User: The target is a DUF952 domain-containing protein from Cytophagales, possibly a single domain of it, and the binder is a nanobody.

Target sequence: MLYRIAQPADWQQAQDTGFFASADLTAEGFIHASELAQVLETARLYYRNSPDAVLLEVPEKGLAAAGVRVEREWAAGRQAWFPHVFGRIPLASISRCWPFPVAPDGSAQLPPELG

Starting nanobody: QVQLQESGGGLVQAGGSLRLSCTTSGFNFSAAPLSWFRQAPGEEREFVGAIIAISNSLTYADSVKGRFTISRDNAKNTFYLQMNSLKTEDTAVYYCAKAKDFFSMWYPGDIFYWGQGTQVTVSS

Modelled complex:
Amino acid sequence: MLYRIAQPADWQQAQDTGFFASADLTAEGFIHASELAQVLETARLYYRNSPDAVLLEVPEKGLAAAGVRVEREWAAGRQAWFPHVFGRIPLASISRCWPFPVAPDGSAQLPPELG
Amino acid sequence: QVQLQESGGGLVQAGGSLRLSCTTSGFNFSAAPLSWFRQAPGEEREFVGAIIAISNSLTYADSVKGRFTISRDNAKNTFYLQMNSLKTEDTAVYYCAKAKDFFSMWYPGDIFYWGQGTQVTVSS
């Protein structure tokens, strides 16, 4: 199960076009995603002061069915393997979405459904 | 070809201000993982700050928070560092840097491309 923090503009564009994409796909050739355990630290490091951000839940089985490749690649700066999504994420592959405000200091809380 | 060119360095009195510019070419600027670093004499390069393209979030080293501001102009492919309330400890060569990705923006060993650097000297 993959998770993605998104700014409201990228989430709105996904709803308008049927596909989620963000600047990392263009710049790096893949969308950065997270395991559940990686979400809060990702917010703290990269999403500071994002009061209107959302958290997207993306089942890997849905991506595979859509022909979208996922690879876990080593991130030395995080000392962990991170999921990379090699293509646009179909809206139909996004199972749940929550408000996910990130404070100026990078603190955030997972939705209650995720613990 | 990736190119990064810093400018705007010079001599300034403590309490003063400078604005550094990094003009770029050879990559998609608006989405690029760009950071500012600095190196004092006899020291290793250290992170100064970054703007995270996918979130527009700003991150700064603790030593510069509240004094330095990062911005960019996508029309000019230019990355800026506004430095205010300068201290003698800010004396260093300042570098614009392009990392592999935004996970790799913090440590000098993870940087793929460096600019030439621009000297900033803060006198007391």

What is the site like?

Reply: The modelled site spans helices, strands and loops. It includes the target's acidic D24 and E28, aromatic H32, Y46, Y47 and F82, and the stretch from A75 to R78. All structures and binding effects here are inferred by computation, not observed. Numbering is sequential along each chain and follows no antibody scheme.

User: The starting nanobody is our working design, against which a mutation is judged. What does S104D in CDR3 do?

Reply: S104D is predicted to be beneficial and enters the working design. The starting nanobody cannot be placed reliably on the target, whereas D104 hydrogen-bonds to the backbone of target G77. A carboxylate is a good acceptor for a backbone NH, so it may help anchor the loop.

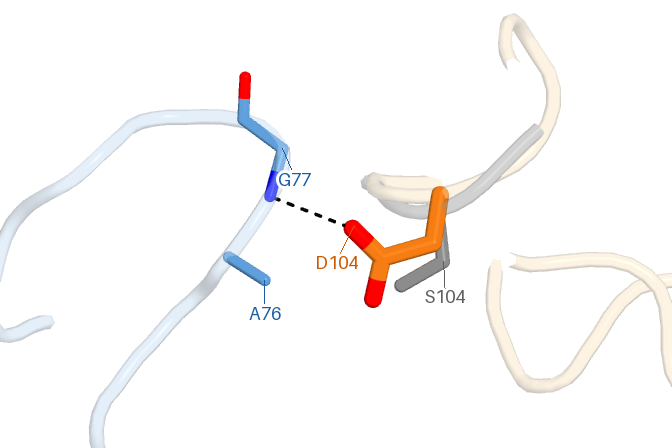
S104D near target A76 and G77, with the old side chain in gray, the new one in orange and target residues in blue. The close-ups each come from a single predicted structure, whose polar contacts are dashed; the discussion ignores those that don't recur across predictions.

User: What about S55F in CDR2?

Reply: S55F is strongly disfavored by the calculation, so serine stays. S55 hydrogen-bonds through its backbone to target Q7, bonds to the backbone of target Y46 and rests against target Y47. With phenylalanine, no dependable binding mode emerges. The ring probably cannot fit where a small polar residue sits so close to the target.

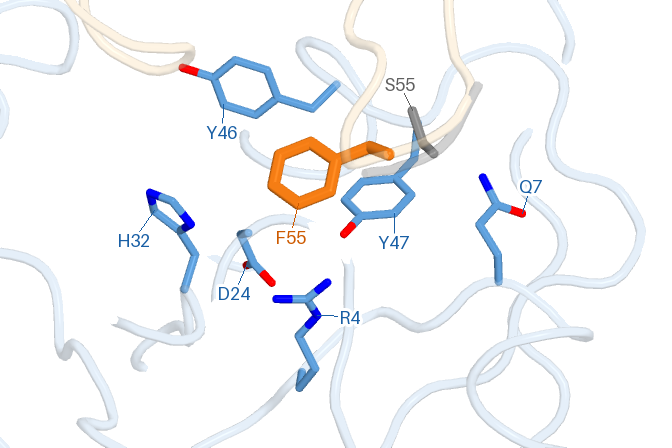
S55F with target R4, Q7, D24, H32, Y46 and Y47.

User: And D104Y, back in CDR3?

Reply: D104Y is predicted to destabilize the complex greatly and is dropped. Aspartate bonds to the backbone of target G77, while the tyrosine variant has no reliable placement. This suggests that a short acceptor suits the spot much better than a long aromatic side chain.

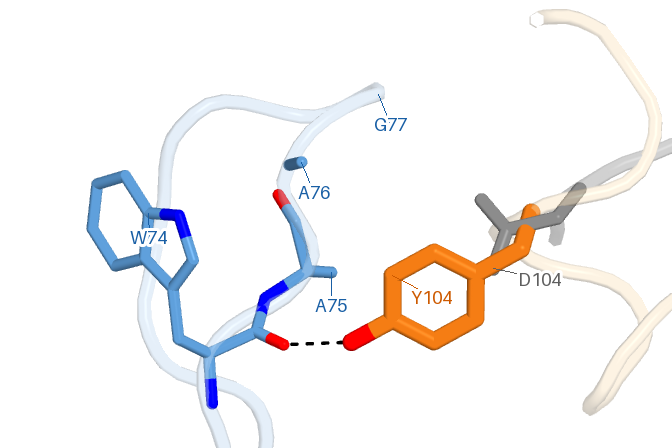
D104Y beside target W74, A75, A76 and G77.

User: How does D110L in CDR3 fare?

Reply: The calculation strongly favors D110L, and it is carried forward. Aspartate has no lasting contact with the target, but leucine packs against target A76. Elsewhere, binder A31 gains contact with target T26 and A27, and binder F102 trades packing on target E28 for Y46. Covering alanine's methyl group with a nonpolar side chain may help both directly and by settling the neighboring loops.

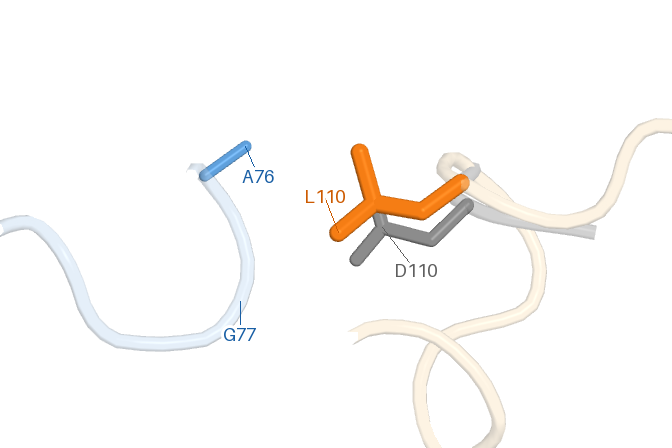
D110L beside target A76 and G77.

User: What happens with Y107E in the same loop?

Reply: Y107E is predicted to be deleterious, so tyrosine remains. Its ring lies against target G77, while glutamate finds no steady partner. Glycine leaves the backbone accessible, and a flat ring probably covers it better than a flexible, charged chain.

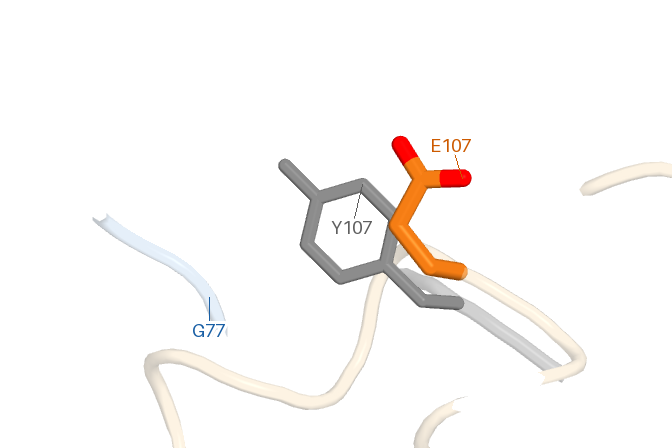
Y107E next to target G77.

User: And F102I, also in CDR3?

Reply: F102I is predicted to be neutral, and the working design keeps phenylalanine. F102 packs against target D24, H32 and Y46, and its backbone hydrogen-bonds to target E28. Isoleucine retains that bond and the H32 contact, so an aromatic ring appears dispensable here.

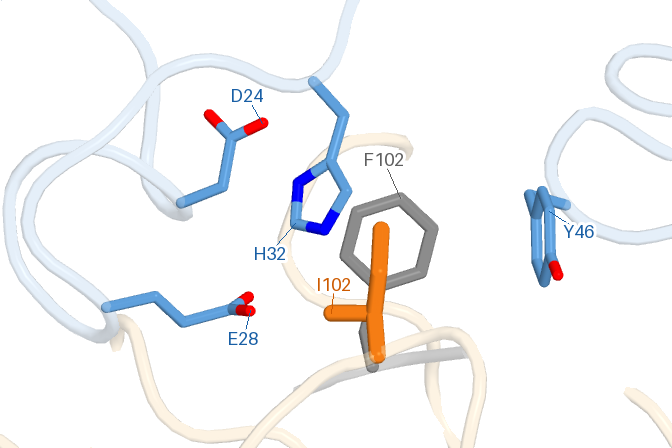
F102I among target D24, E28, H32 and Y46.

User: What does F102A do?

Reply: F102A is predicted to be highly deleterious and is not kept. The backbone bond to target E28 survives, but packing against D24, H32 and Y46 disappears. CDR2 contacts also rearrange: binder I54 gains target R4 and Y46 but leaves A23, and binder S57 loses its packing on target Y47. Given isoleucine's result, the position seems to need more hydrophobic bulk than a methyl group.

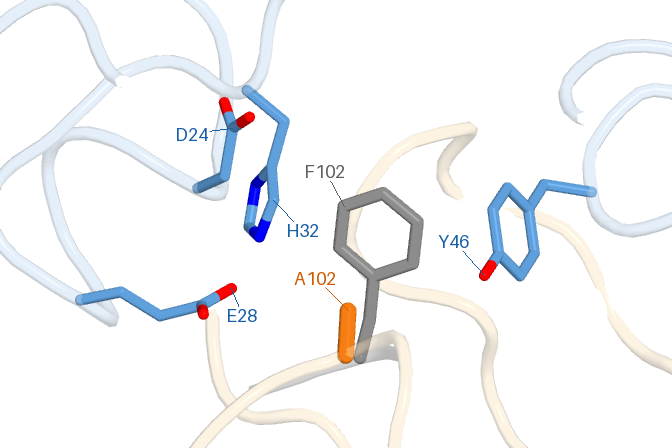
F102A among target D24, E28, H32 and Y46.

User: What about F103G, one residue along?

Reply: The calculation heavily disfavors F103G, so F103 stays. Its ring nestles among target H32, Y46, A75, R78 and F82, and with glycine the nanobody has no convincing placement. Glycine both removes that packing and loosens the loop, and either could contribute.

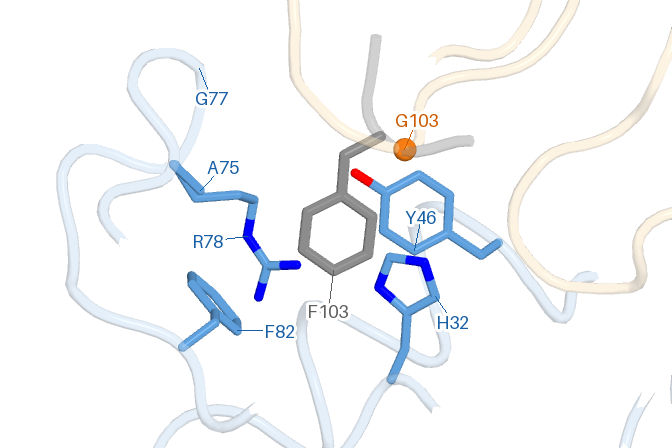
F103G with target H32, Y46, A75, G77, R78 and F82.

User: How does F102P come out?

Reply: F102P is predicted to destabilize the complex severely and is set aside. No trustworthy pose remains to compare with phenylalanine's packing and its backbone bond to target E28. Proline lacks a backbone NH and restricts loop geometry, so it may disrupt both.

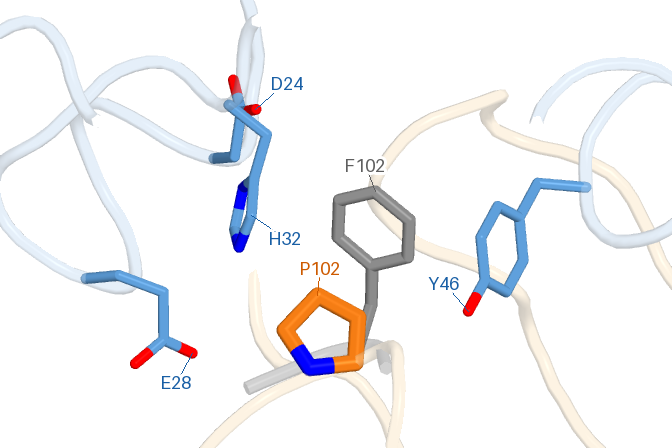
F102P among target D24, E28, H32 and Y46.

User: And Y107D?

Reply: Y107D is disfavored by the calculation, leaving tyrosine in place. Like glutamate, aspartate gives up the contact with target G77 and forms no steady replacement. Acids of both lengths fare poorly, which points to the lost ring, the added charge or both.

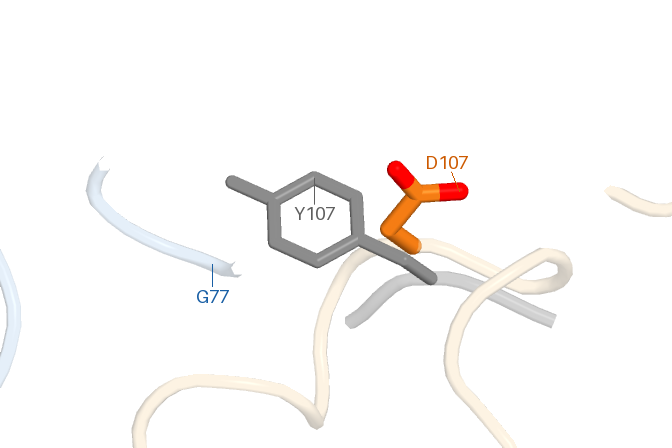
Y107D next to target G77.

User: What does W106Y in CDR3 bring?

Reply: W106Y is predicted to stabilize the complex and joins the working design. Tryptophan packs against target Y46. Tyrosine keeps that contact, adds packing on target L45 and hydrogen-bonds to the L45 backbone, while binder D101 gains packing on target H32. The smaller ring may sit more snugly against this helical patch.

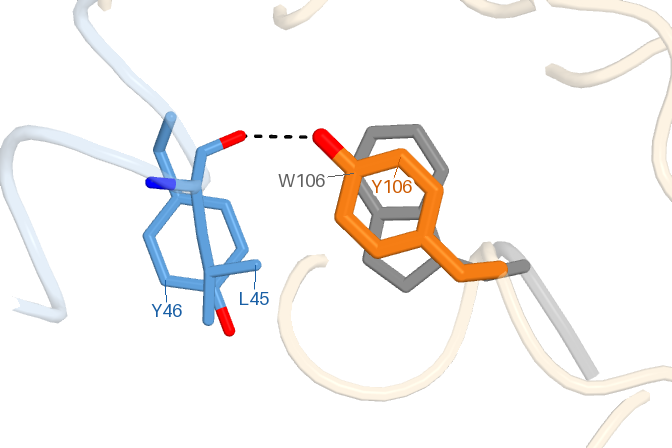
W106Y beside target L45 and Y46.

User: What about reversing a CDR3 charge with D101K?

Reply: D101K is predicted to be strongly deleterious, so aspartate is retained. Although D101 lies near the like charge of target E28, it hydrogen-bonds to target H32 and packs against it. Lysine touches E28 but loses both H32 interactions. Engaging the histidine apparently matters more than relieving the repulsion.

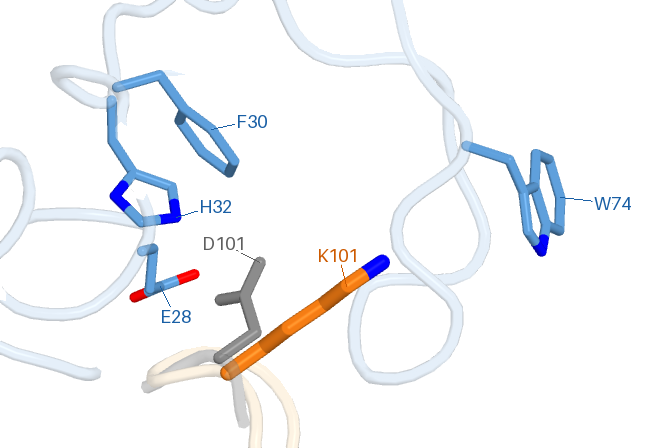
D101K with target E28, F30, H32 and W74.

User: How does I54D in CDR2 do?

Reply: I54D is predicted to destabilize the complex and is not adopted. Isoleucine packs against target A23, D24 and Y47. Aspartate forms a salt bridge with target R4 and a hydrogen bond to Y47, but sits near the target's acidic D10 and D24. Repulsion and lost packing plausibly outweigh those bonds, along with new contacts from binder T59 to target R48 and binder Y107 to target G77.

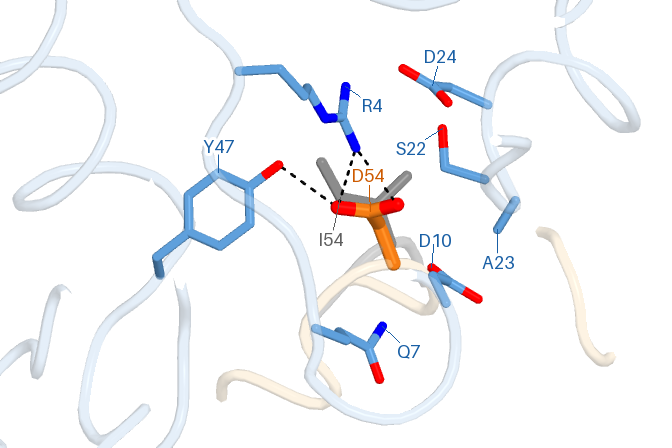
I54D with target R4, D10, A23, D24 and Y47.

User: And S57E in that loop?

Reply: S57E is sharply disfavored by the calculation, and serine stays. S57 rests on target Y47 and hydrogen-bonds to the backbone of target R48. Glutamate only grazes target Q7, R48, N49 and S50, and binder I54 loses contact with target A23. The longer side chain probably prevents the close approach that serine allows.

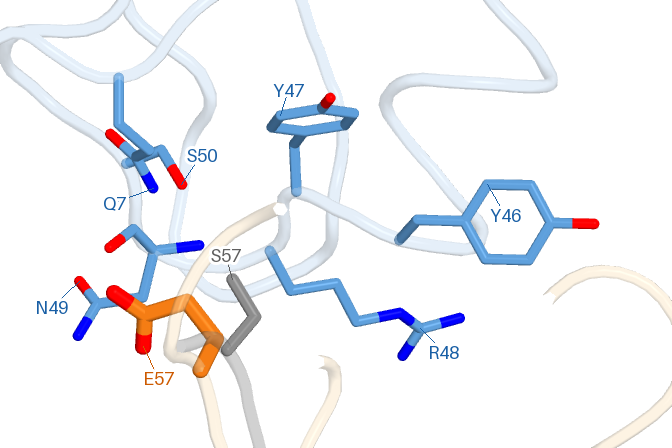
S57E with target Q7, Y47, R48, N49 and S50.

User: What happens with I54Y?

Reply: I54Y is predicted to be very deleterious, so isoleucine remains. Tyrosine still packs on target A23 and D24 but loses Y47. Among other shifts, binder A31 leaves target T26, and binder K65 comes near the like-charged target R48. The larger ring may push the nanobody into a less suitable position.

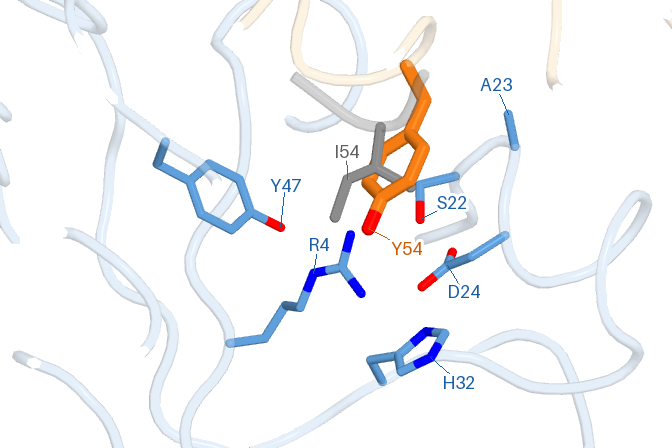
I54Y with target R4, S22, A23, D24, H32 and Y47.

User: What about P33S in CDR1?

Reply: P33S is favored by the calculation and becomes part of the working design. Neither proline nor serine touches the target consistently, so the contacts do not explain this result. An effect on loop shape is possible, but that is conjecture.

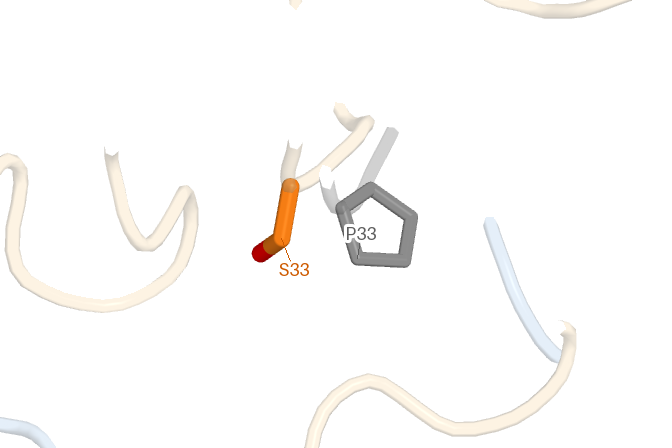
P33S, with no target residue close enough to be drawn.

User: How does Y107F fare?

Reply: Y107F is predicted to be neutral, and tyrosine is kept. Phenylalanine also lies against target G77, though binder N28 loses contact with target T26. Taken with the rounds that place acids here, this suggests that the ring matters and its hydroxyl adds little.

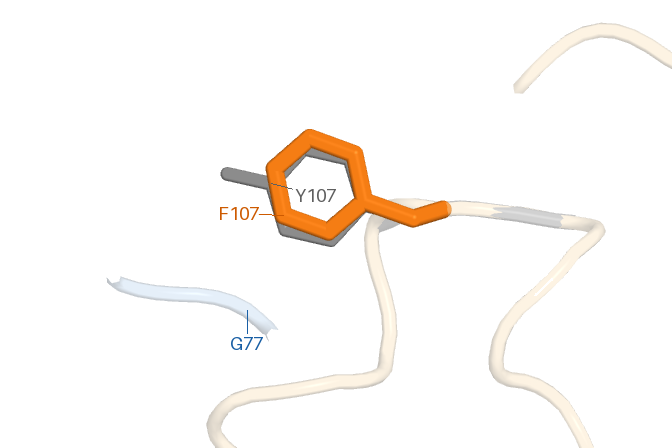
Y107F next to target G77.

User: And Y106W in the present working design?

Reply: The calculation disfavors Y106W, so Y106 stays. Tryptophan holds on to target Y46 but loses both the packing and the hydrogen bond at target L45. This agrees with the earlier round at this position, now with serine at binder position 33.

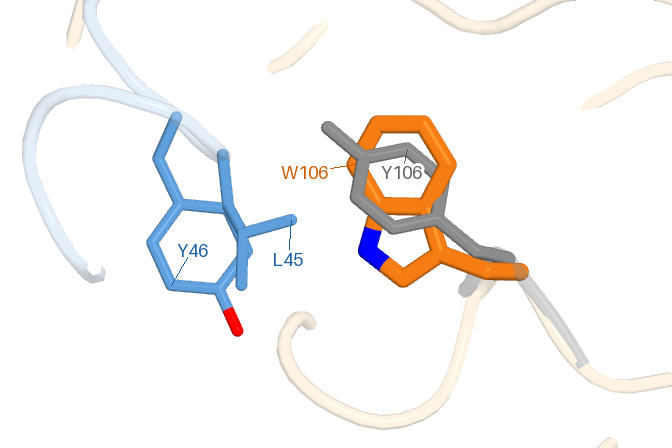
Y106W beside target L45 and Y46.

User: What does Y106F do?

Reply: Y106F is predicted to leave the complex about as stable, and the working design is unchanged. Phenylalanine loses the hydrogen bond to the backbone of target L45 but packs against both L45 and Y46. Tyrosine's advantage over tryptophan therefore seems to come mainly from the fit of its ring.

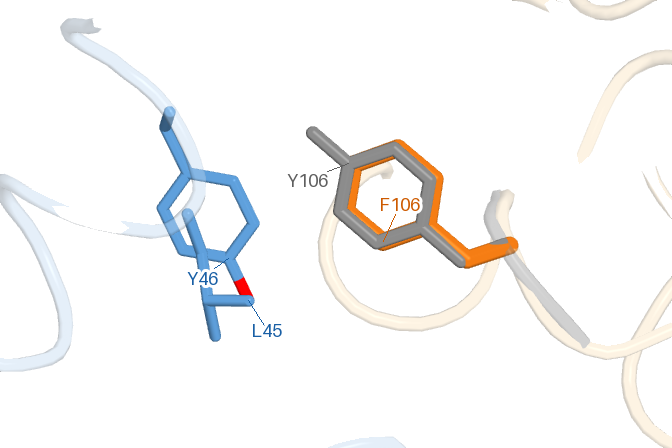
Y106F beside target L45 and Y46.

User: Which design ranks best overall?

Reply: It is the one carrying P33S/S104D/W106Y/D110L. The calculation strongly favors it over the start, and its interface is predicted with confidence.

Final sequence: QVQLQESGGGLVQAGGSLRLSCTTSGFNFSAASLSWFRQAPGEEREFVGAIIAISNSLTYADSVKGRFTISRDNAKNTFYLQMNSLKTEDTAVYYCAKAKDFFDMYYPGLIFYWGQGTQVTVSS

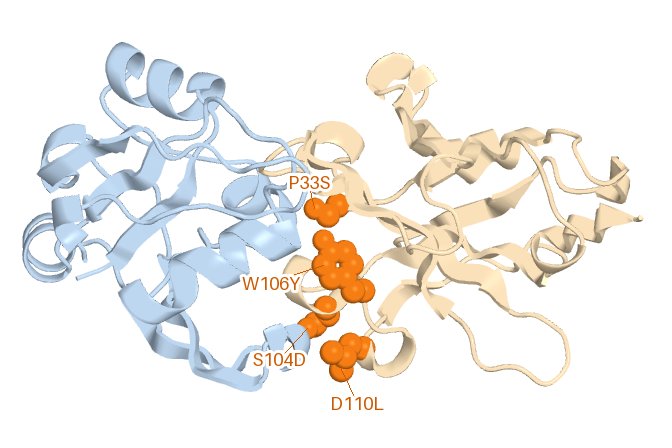
The whole final complex, with the target in pale blue, the binder in pale orange and the side chains of P33S/S104D/W106Y/D110L as orange spheres.

User: What does this target want from a binder?

Reply: The predictions favor a hydrophobic CDR3 core supported by short polar side chains. Binder F103 sits among target H32, Y46, A75, R78 and F82, with phenylalanine or isoleucine beside it at 102. Tyrosine or phenylalanine suits both 106, against target L45 and Y46, and 107, over target G77. Leucine is preferred at 110, against target A76, and aspartates at 101 and 104 bond to target H32 and the G77 backbone, respectively.

In CDR2, the predictions favor isoleucine at 54 and small serines at 55 and 57, all around target Y47. In CDR1 they prefer serine to proline at 33, for reasons the contacts do not show.

They disfavor large side chains at binder positions 55, 57 and 104, aspartate or tyrosine at 54, alanine or proline at 102, glycine at 103, tryptophan at 106 and acids at 107. They also caution against adding a charge just because an opposite one is nearby: at 54, 57 and 101, the existing packing and hydrogen bonds are predicted to serve better.